A surface that mixes exposed aromatic rings with charged side chains and bare backbone poses an awkward chemical problem: a binder must cover the greasy parts without leaving the polar ones short of partners. Ribosome-recycling factor, which helps bacterial ribosomes come apart after translation, offered such a site. Every structure and binding effect described here, however plausible, was computed rather than measured.

The target sequence was: MAADQKTLLDDLTRRMDGALESLRRDFAGLRSGRASPALIEPVRVEAYGGEVPLTQVGSIAVPEARMLTVQVWDRSLVGAVERAIRDSGLGLNPAADGQTVRVPIPQLTEERRGELARTAGKYSENAKIAVRGVRRDGMDQTKAQEKKGDISQDDVKVWSDAIQKLTDQYVKRIDEMLAEKEREIKQV

The starting design, a minibinder of 66 residues, was: SRLEEIFEVFRRLGKLKNPEAREFIVRALENLNKYKDSPEKEKVEETYLRLAEIMLERLEREEAAQ

A model of the two together, with the target as the first chain:
Amino acid sequence: MAADQKTLLDDLTRRMDGALESLRRDFAGLRSGRASPALIEPVRVEAYGGEVPLTQVGSIAVPEARMLTVQVWDRSLVGAVERAIRDSGLGLNPAADGQTVRVPIPQLTEERRGELARTAGKYSENAKIAVRGVRRDGMDQTKAQEKKGDISQDDVKVWSDAIQKLTDQYVKRIDEMLAEKEREIKQV
Amino acid sequence: SRLEEIFEVFRRLGKLKNPEAREFIVRALENLNKYKDSPEKEKVEETYLRLAEIMLERLEREEAAQ
């Protein structure tokens, strides 16, 4: 317990990972206008008196940045696929073309794109604040152990440097996550 | 095999003497044959097994409700 740097760093790492997971969830809640199969994969299609996942009845492809297509294997289900996507609440307006259902993805307005980017920046700053709070707690625990006589003054320096290095790695990862999200928002 | 599972469900559908089930089986056989040499073959087989099970469950439920 007292002189176990590894136990302290493992705890701080677990807590900083929590800040990244919270940021990932926040970013997932920001919807972009980029075409991806994931946008319509949750859609359920009514078929023969039941419901099946969209991927059960056809292949999803992304032929262009703002277009999805579904190649429907059973011709009798093309209308059901089209209706399921239209009625999904995703704001999509599919159109059947033979056995292919074409799904144009609306372009975001420049105003909405700016709002998403600003919100992403806010979320990343909140994650950095959380990481810095974990760093402060780690530094405080280190100093407390030195005052109890459990570790030396030289140990405080070594542990503090390790905590700062850990913090820098997580702040860098947050910056990388924000840059990735900003690129996604810039694509139409 | 997946085809054996499909044909077992088809036999149960056939016992119901239901025109909708008969038409479904004909379409399913046509599509299974159409995709038999396709990279999508296994997905199409899985699809028709699932759809046949769905139809069988619905039609049996409707019969039990009479």
């Amino acid at each position: 317990m007292a002189a176990d740097q590894k136990t302290l760093l493992d705890d701080l790492t677990r807590r900083m990972d929590g800040a990244l997971e919270s940021l990932r969830r926040d970013f997932a809640g920001l919807r972009s206008g980029r075409a991806s199969p994931a946008l319509i994969e949750p859609v359920r299609v009514e078929a023969y008196g039941g419901e099946v996942p969209l991927t059960q009845v056809g292949s999803i492809a992304v032929p262009e940045a703002r277009m999805l297509t579904v190649q429907v294997w059973d011709r009798s289900l093309v209308g059901a696929v089209e209706r399921a996507i239209r009625d999904s609440g995703l704001g999509l307006n599919p159109a059947a073309d033979g056995q292919t259902v074409r799904v144009p993805i609306p372009q975001l307005t420049e105003e909405r794109r700016g709002e998403l980017a600003r919100t992403a920046g806010k979320y990343s700053e909140n994650a950095k604040i959380a990481v810095r709070g974990v760093r402060r707690d780690g530094m405080d625990q280190t100093k407390a152990q030195e005052k109890k006589g459990d570790i030396s003054q030289d140990d405080v320096k070594v542990w503090s440097d390790a905590i700062q290095k850990l913090t820098d790695q997580y702040v860098k990862r947050i910056d990388e996550m924000l840059a990735e999200k900003e690129r996604e928002i810039k694509q139409v | 095999s997946r085809l054996e599972e499909i044909f077992e469900v088809f036999r149960r559908l056939g016992k119901l003497k239901n025109p909708e089930a008969r038409e479904f089986i004909v379409r399913a056989l046509e599509n299974l044959n159409k995709y038999k040499d396709s990279p999508e073959k296994e997905k199409v087989e899985e699809t028709y097994l699932r759809l046949a099970e769905i139809m069988l469950e619905r039609l049996e439920r409707e019969e039990a409700a009479q």

The binder's second and third helices lay across the target's strands, loops and short helical stretches. Its Y35, E40, K43, V44 and T47 gathered around the target's W73, while its F24, L51 and M55 met the target's Y48. Both chains had a tyrosine numbered 48, and the binder's lay against the target's D74. Each mutation named below was made in the binder, on the best design so far.

The first mutant was N31D, in the second helix, where the asparagine only grazed the target's W73 and D74. Predicted binding after N31D remained comparable. The binder settled in a different pose, in which the aspartate had no lasting partner, and the starting design was kept.

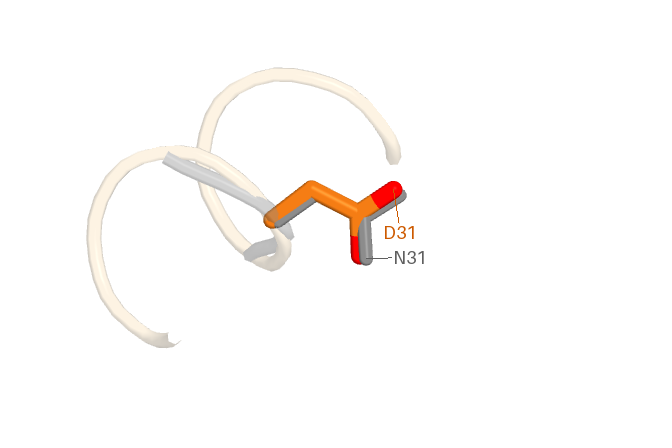
N31D in an overlay with no target residue near enough to draw, in a scheme where old side chains are gray, new ones orange and target residues blue. Throughout, dashed lines are the polar contacts of just the one model drawn; some don't hold up in repeat predictions, and the text doesn't count them.

The next mutant paired E40Y with L51I, both in the third helix. E40 had hydrogen-bonded to the target's S59 and rested on W73, and L51 had leaned on the target's Y48. The variant looked like a far worse binder in the prediction, and no reliable pose emerged. Isoleucine branches closer to the backbone than leucine and may have fitted poorly, but either mutation could have been responsible.

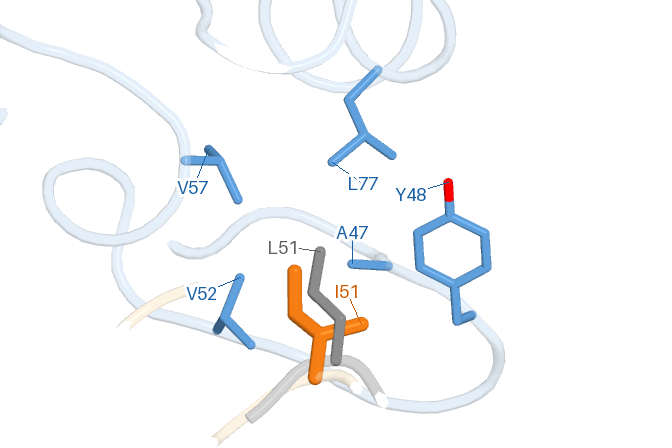
L51I with the target's A47, Y48, V52, V57 and L77.

E40F and K43R then came together, replacing the glutamate beside the target's S59 and W73 and a lysine that also lay on W73. With this pair, predicted binding got better. F40 packed against S59 and W73, while R43 kept the ring contact and added hydrogen bonds to the backbone of the target's T55 and G58. The binder's R58 lost its touch on the target's G49. Phenylalanine plausibly covered the tryptophan better, and arginine's guanidinium can donate to several carbonyls at once, though the credit could not be divided. Both mutations were carried forward.

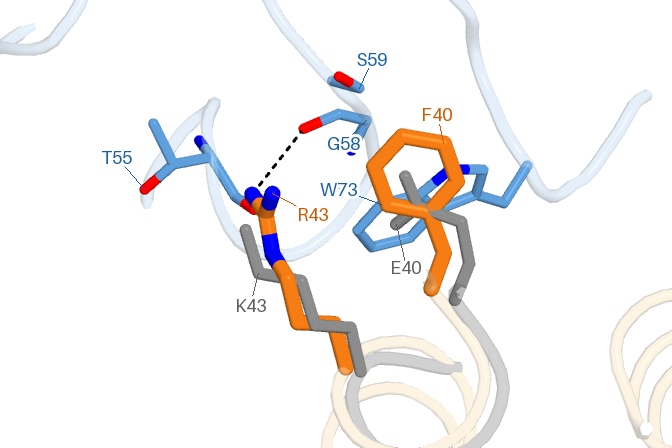
K43R and E40F with the target's T55, G58, S59 and W73.

R58H, late in the third helix, replaced an arginine hydrogen-bonded to the backbone of the target's Y48. Modelled binding deteriorated. The histidine packed on the target's Y48 and G49, and the binder's T47 and L51 gained contacts with V57 and L77, respectively. The extra packing apparently did not repay a hydrogen bond that the shorter side chain no longer made.

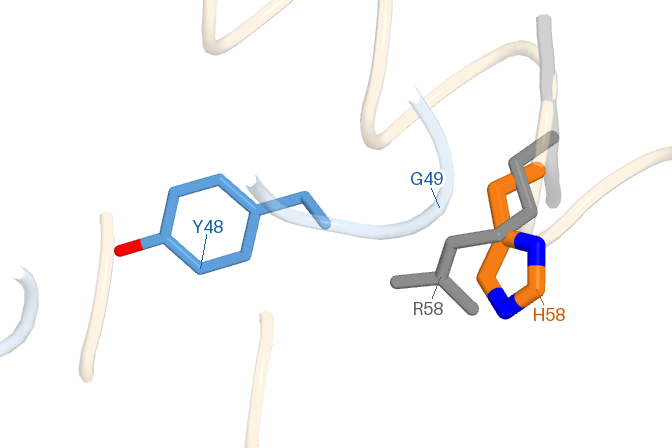
R58H with the target's Y48 and G49.

R50N shortened a third-helix arginine that only brushed the target's V52 and Q56. This mutant was predicted to be a worse binder than the best design so far. N50 did hydrogen-bond to Q56 and pack against it, but three binder residues lost hydrogen bonds to the target: R27 to Y48, R43 to the G58 backbone, and T47 to Q56. A local gain seemed to have cost more elsewhere.

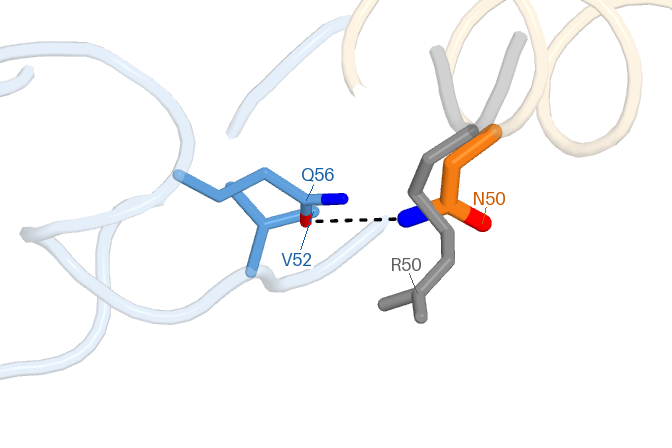
R50N with the target's V52 and Q56.

V44W put a large ring in place of a third-helix valine that sat against the target's W73. Here, computed binding got much worse, and the binder could not be placed with confidence. A space that suited valine probably had no room for an indole.

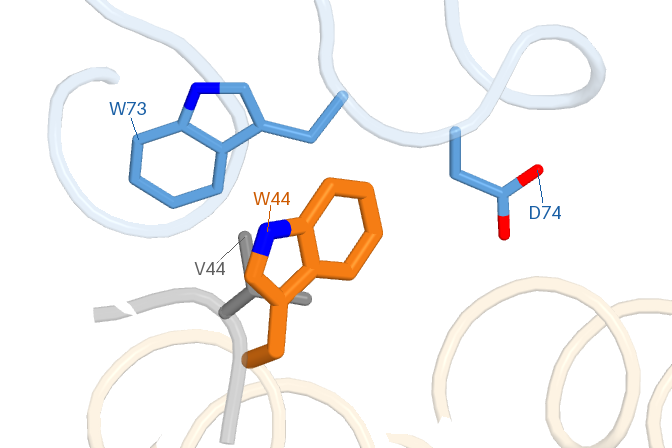
V44W with the target's W73 and D74.

T47S removed a methyl group from a threonine that hydrogen-bonded to both the backbone and the side chain of the target's Q56. Predicted binding improved. Serine kept only the backbone bond and packed on W73, while the binder's R50 settled against Q56 and its L51 against V57. The smaller residue may have let the helix seat more snugly. T47S joined the best design so far.

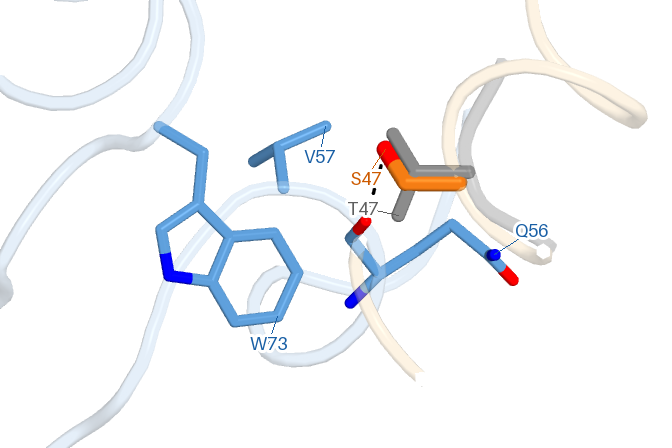
T47S with the target's Q56, V57 and W73.

N31D was then tried on this new background, where the asparagine hydrogen-bonded to the backbone of the target's W73. The variant looked like a better binder in the model, and it was kept. The contacts did not readily explain this: D31 lost the hydrogen bond and sat near the like charge of the target's D74, although the binder's L51 gained a contact with L77. A mutation that had made no clear difference earlier could thus matter once its surroundings had changed.

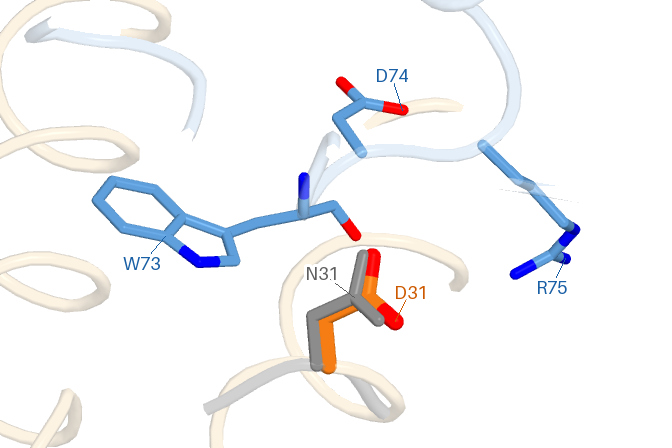
N31D with the target's W73, D74 and R75.

Y35M and R43Y altered two residues that lay on the target's W73, one from each helix; R43 also held the backbone of T55 and G58. Predicted binding got far worse, with no trustworthy pose. Tyrosine could hardly have reproduced the arginine's pair of backbone bonds, but losing the ring at position 35 may also have counted.

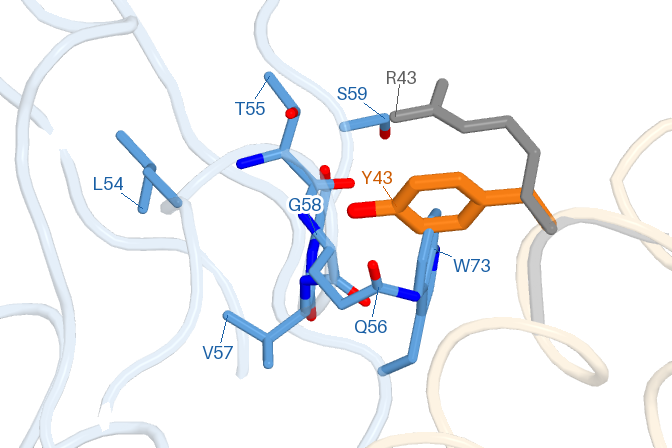
R43Y in an overlay with the target's T55, Q56, G58, S59 and W73.

R27F was combined with I54K. From the second helix, R27 had formed a salt bridge with the target's D74, hydrogen-bonded to its Y48 and S76, and packed on R75 and S76. From the third, I54 had rested on the target's Y48. Computed binding deteriorated sharply. The pose shifted, and neither new residue held a contact. Phenylalanine could supply none of the arginine's polar bonds and lysine put a charge where a hydrocarbon had been, so either could have done the damage.

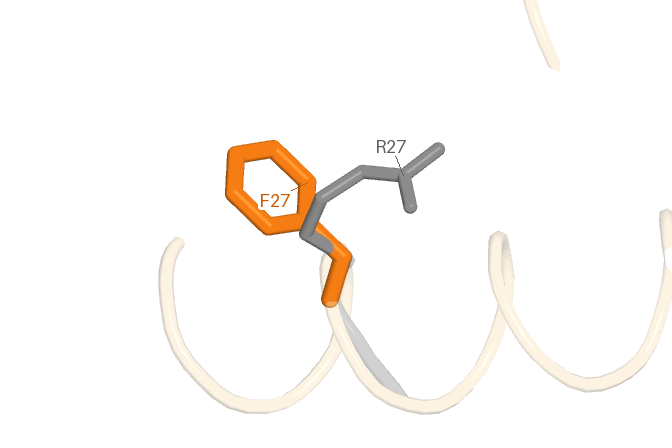
R27F in an overlay, with no target residue near enough to draw.

R50L replaced an arginine that by now packed on the target's Q56. The prediction made this a much worse binder than the best design so far. The binder moved to another pose, and leucine found no stable contact. Since asparagine had also fared worse, the position seemed to need arginine's length or charge, although its modest contact did not account for so large an effect.

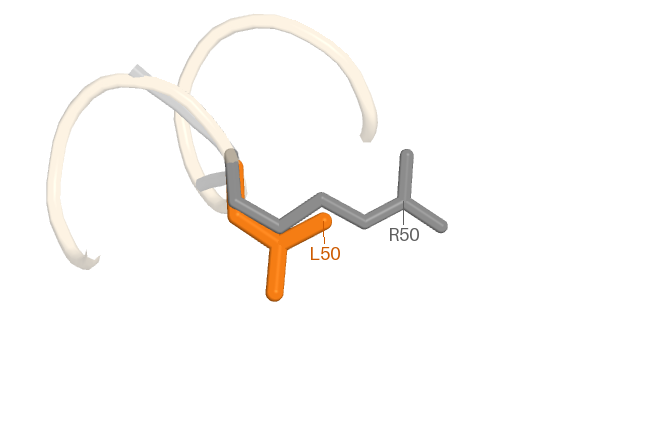
R50L in an overlay, with no target residue near enough to draw.

R43I changed, on its own, the arginine that lay on the target's W73 and bonded to the T55 and G58 backbone. Modelled binding got far worse, and no dependable pose was found. Isoleucine is short and has no side-chain donor, so those backbone groups presumably went without a partner.

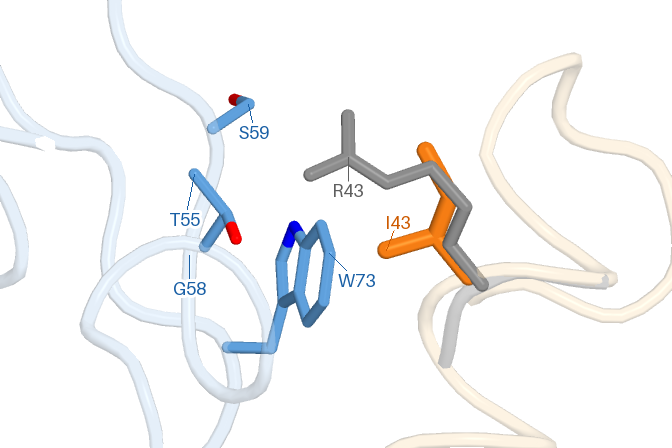
R43I in an overlay with the target's T55, G58, S59 and W73.

E20K and E46N changed two glutamates. E20, in the second helix, scarcely reached the target's Y48, and E46, in the third, had a backbone hydrogen bond with the target's Q56. Predicted binding deteriorated greatly. K20 made no lasting contact and N46 merely skimmed Q56, while the binder's R58 slipped from the target's Y48 onto G49, losing its hydrogen bond. Those losses, or the shift toward positive charge, might have been the cause; neither mutation was tested alone.

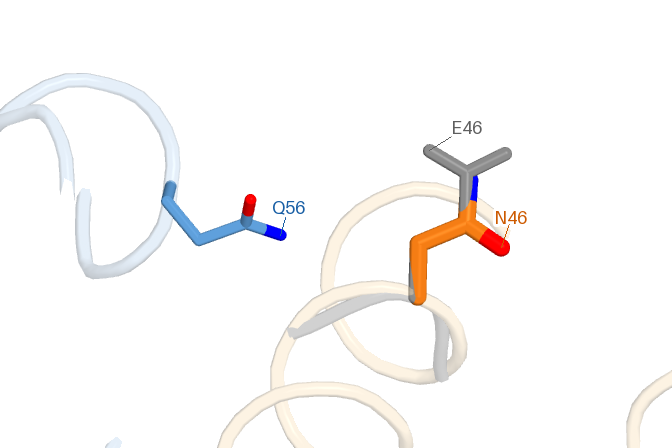
E46N with the target's Q56.

R43L offered leucine in place of the arginine spanning the target's T55, G58 and W73. This variant looked like a far worse binder in the calculation. The pose changed, and L43 had no persistent contact. Taken with isoleucine, the result suggested that a hydrophobic side chain could not substitute for arginine's reach and hydrogen bonds.

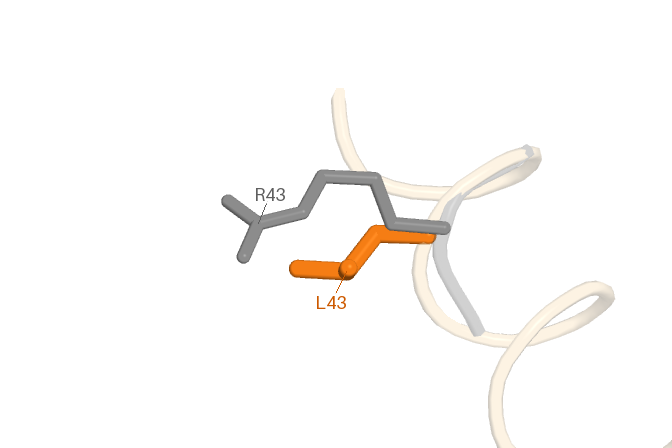
R43L in an overlay, with no target residue near enough to draw.

S47D placed a carboxylate where serine had bonded to the target's Q56 backbone and touched W73. Expected binding got much worse. The binder adopted a different pose, leaving D47 without a steady partner. Aspartate is larger, costly to strip of water and unable to donate a hydrogen bond, all likely handicaps where serine had done better than threonine.

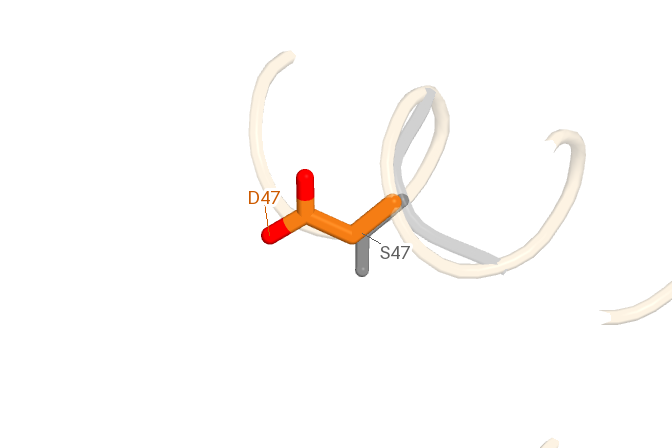
S47D in an overlay, with no target residue near enough to draw.

K34H exchanged a second-helix lysine that was only just within reach of the target's Q99. Predicted binding remained comparable, and the mutation was not kept. Histidine made no regular contact, which suggested that this peripheral position contributed little with either residue.

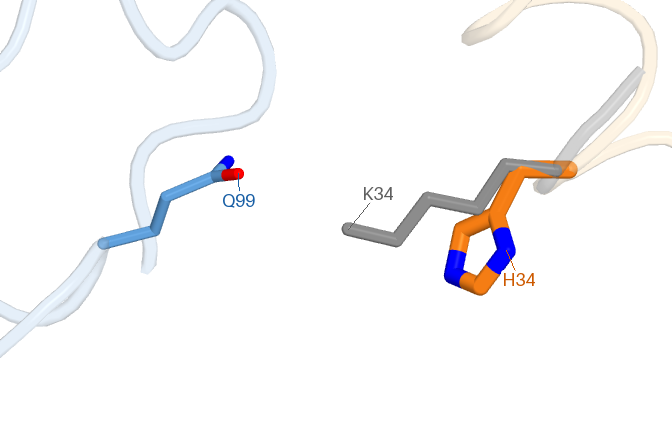
K34H with the target's Q99.

D31L and I54R replaced the aspartate near the target's D74 and the isoleucine on the target's Y48. The mutant was predicted to be a far worse binder. L31 packed on D74, while R54 left the tyrosine and only grazed the target's E51, V52, P53 and Q56. The binder's K34 and Y35 gained hydrogen bonds to Q99 and the W73 backbone, but R27, though now packed on D74, lost its contacts with the target's Y48, R75 and S76. Both mutants with a positive charge at position 54 had fared badly, hinting at a hydrophobic preference, but each carried another mutation.

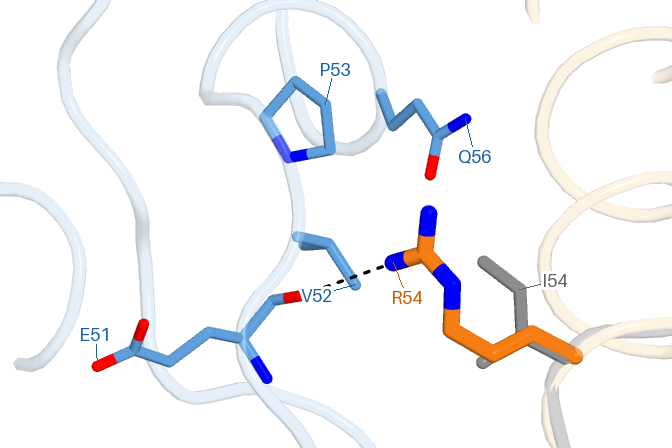
I54R in an overlay with the target's E51, V52, P53 and Q56.

The best design overall carried N31D, E40F, K43R and T47S. It was predicted to bind far better than the starting design, through a confidently modelled interface.

Its sequence was: SRLEEIFEVFRRLGKLKNPEAREFIVRALEDLNKYKDSPFKERVEESYLRLAEIMLERLEREEAAQ

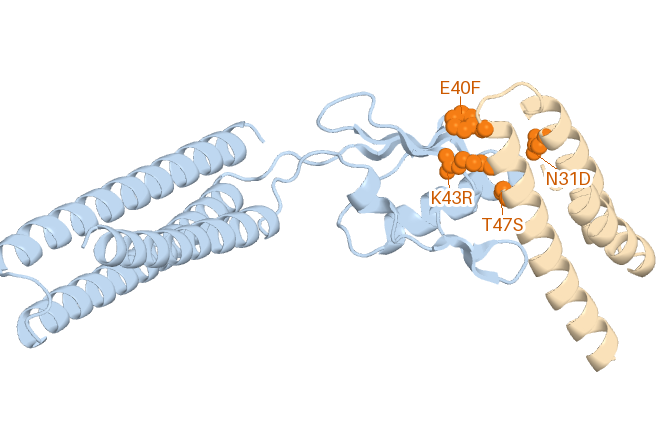
The whole final complex, with the target pale blue, the binder pale orange and the side chains that differ from the start as orange spheres.

The predictions favored a binder that covered two target rings. Around W73 they preferred a compact V44 and a small S47, alongside Y35 and F40, although F40 never arrived without R43. The target's Y48 was covered by the binder's F24, L51, I54 and M55, with L51 extending to V57 and L77.

Around this packing, they favored hydrogen bonds to the target's backbone: from R43 to T55 and G58, from S47 to Q56, and from R58 to Y48. Arginine was also preferred at binder position 50, beside Q56. The binder's R27 and E30 formed salt bridges with the target's D74 and R75, respectively, and D31 helped only in the later background, for unclear reasons. The predictions argued against bulk at binder position 44, a carboxylate at 47, aliphatic residues at 43, shorter replacements at 50 and 58 and, less certainly, a positive charge at 54 or the loss of R27.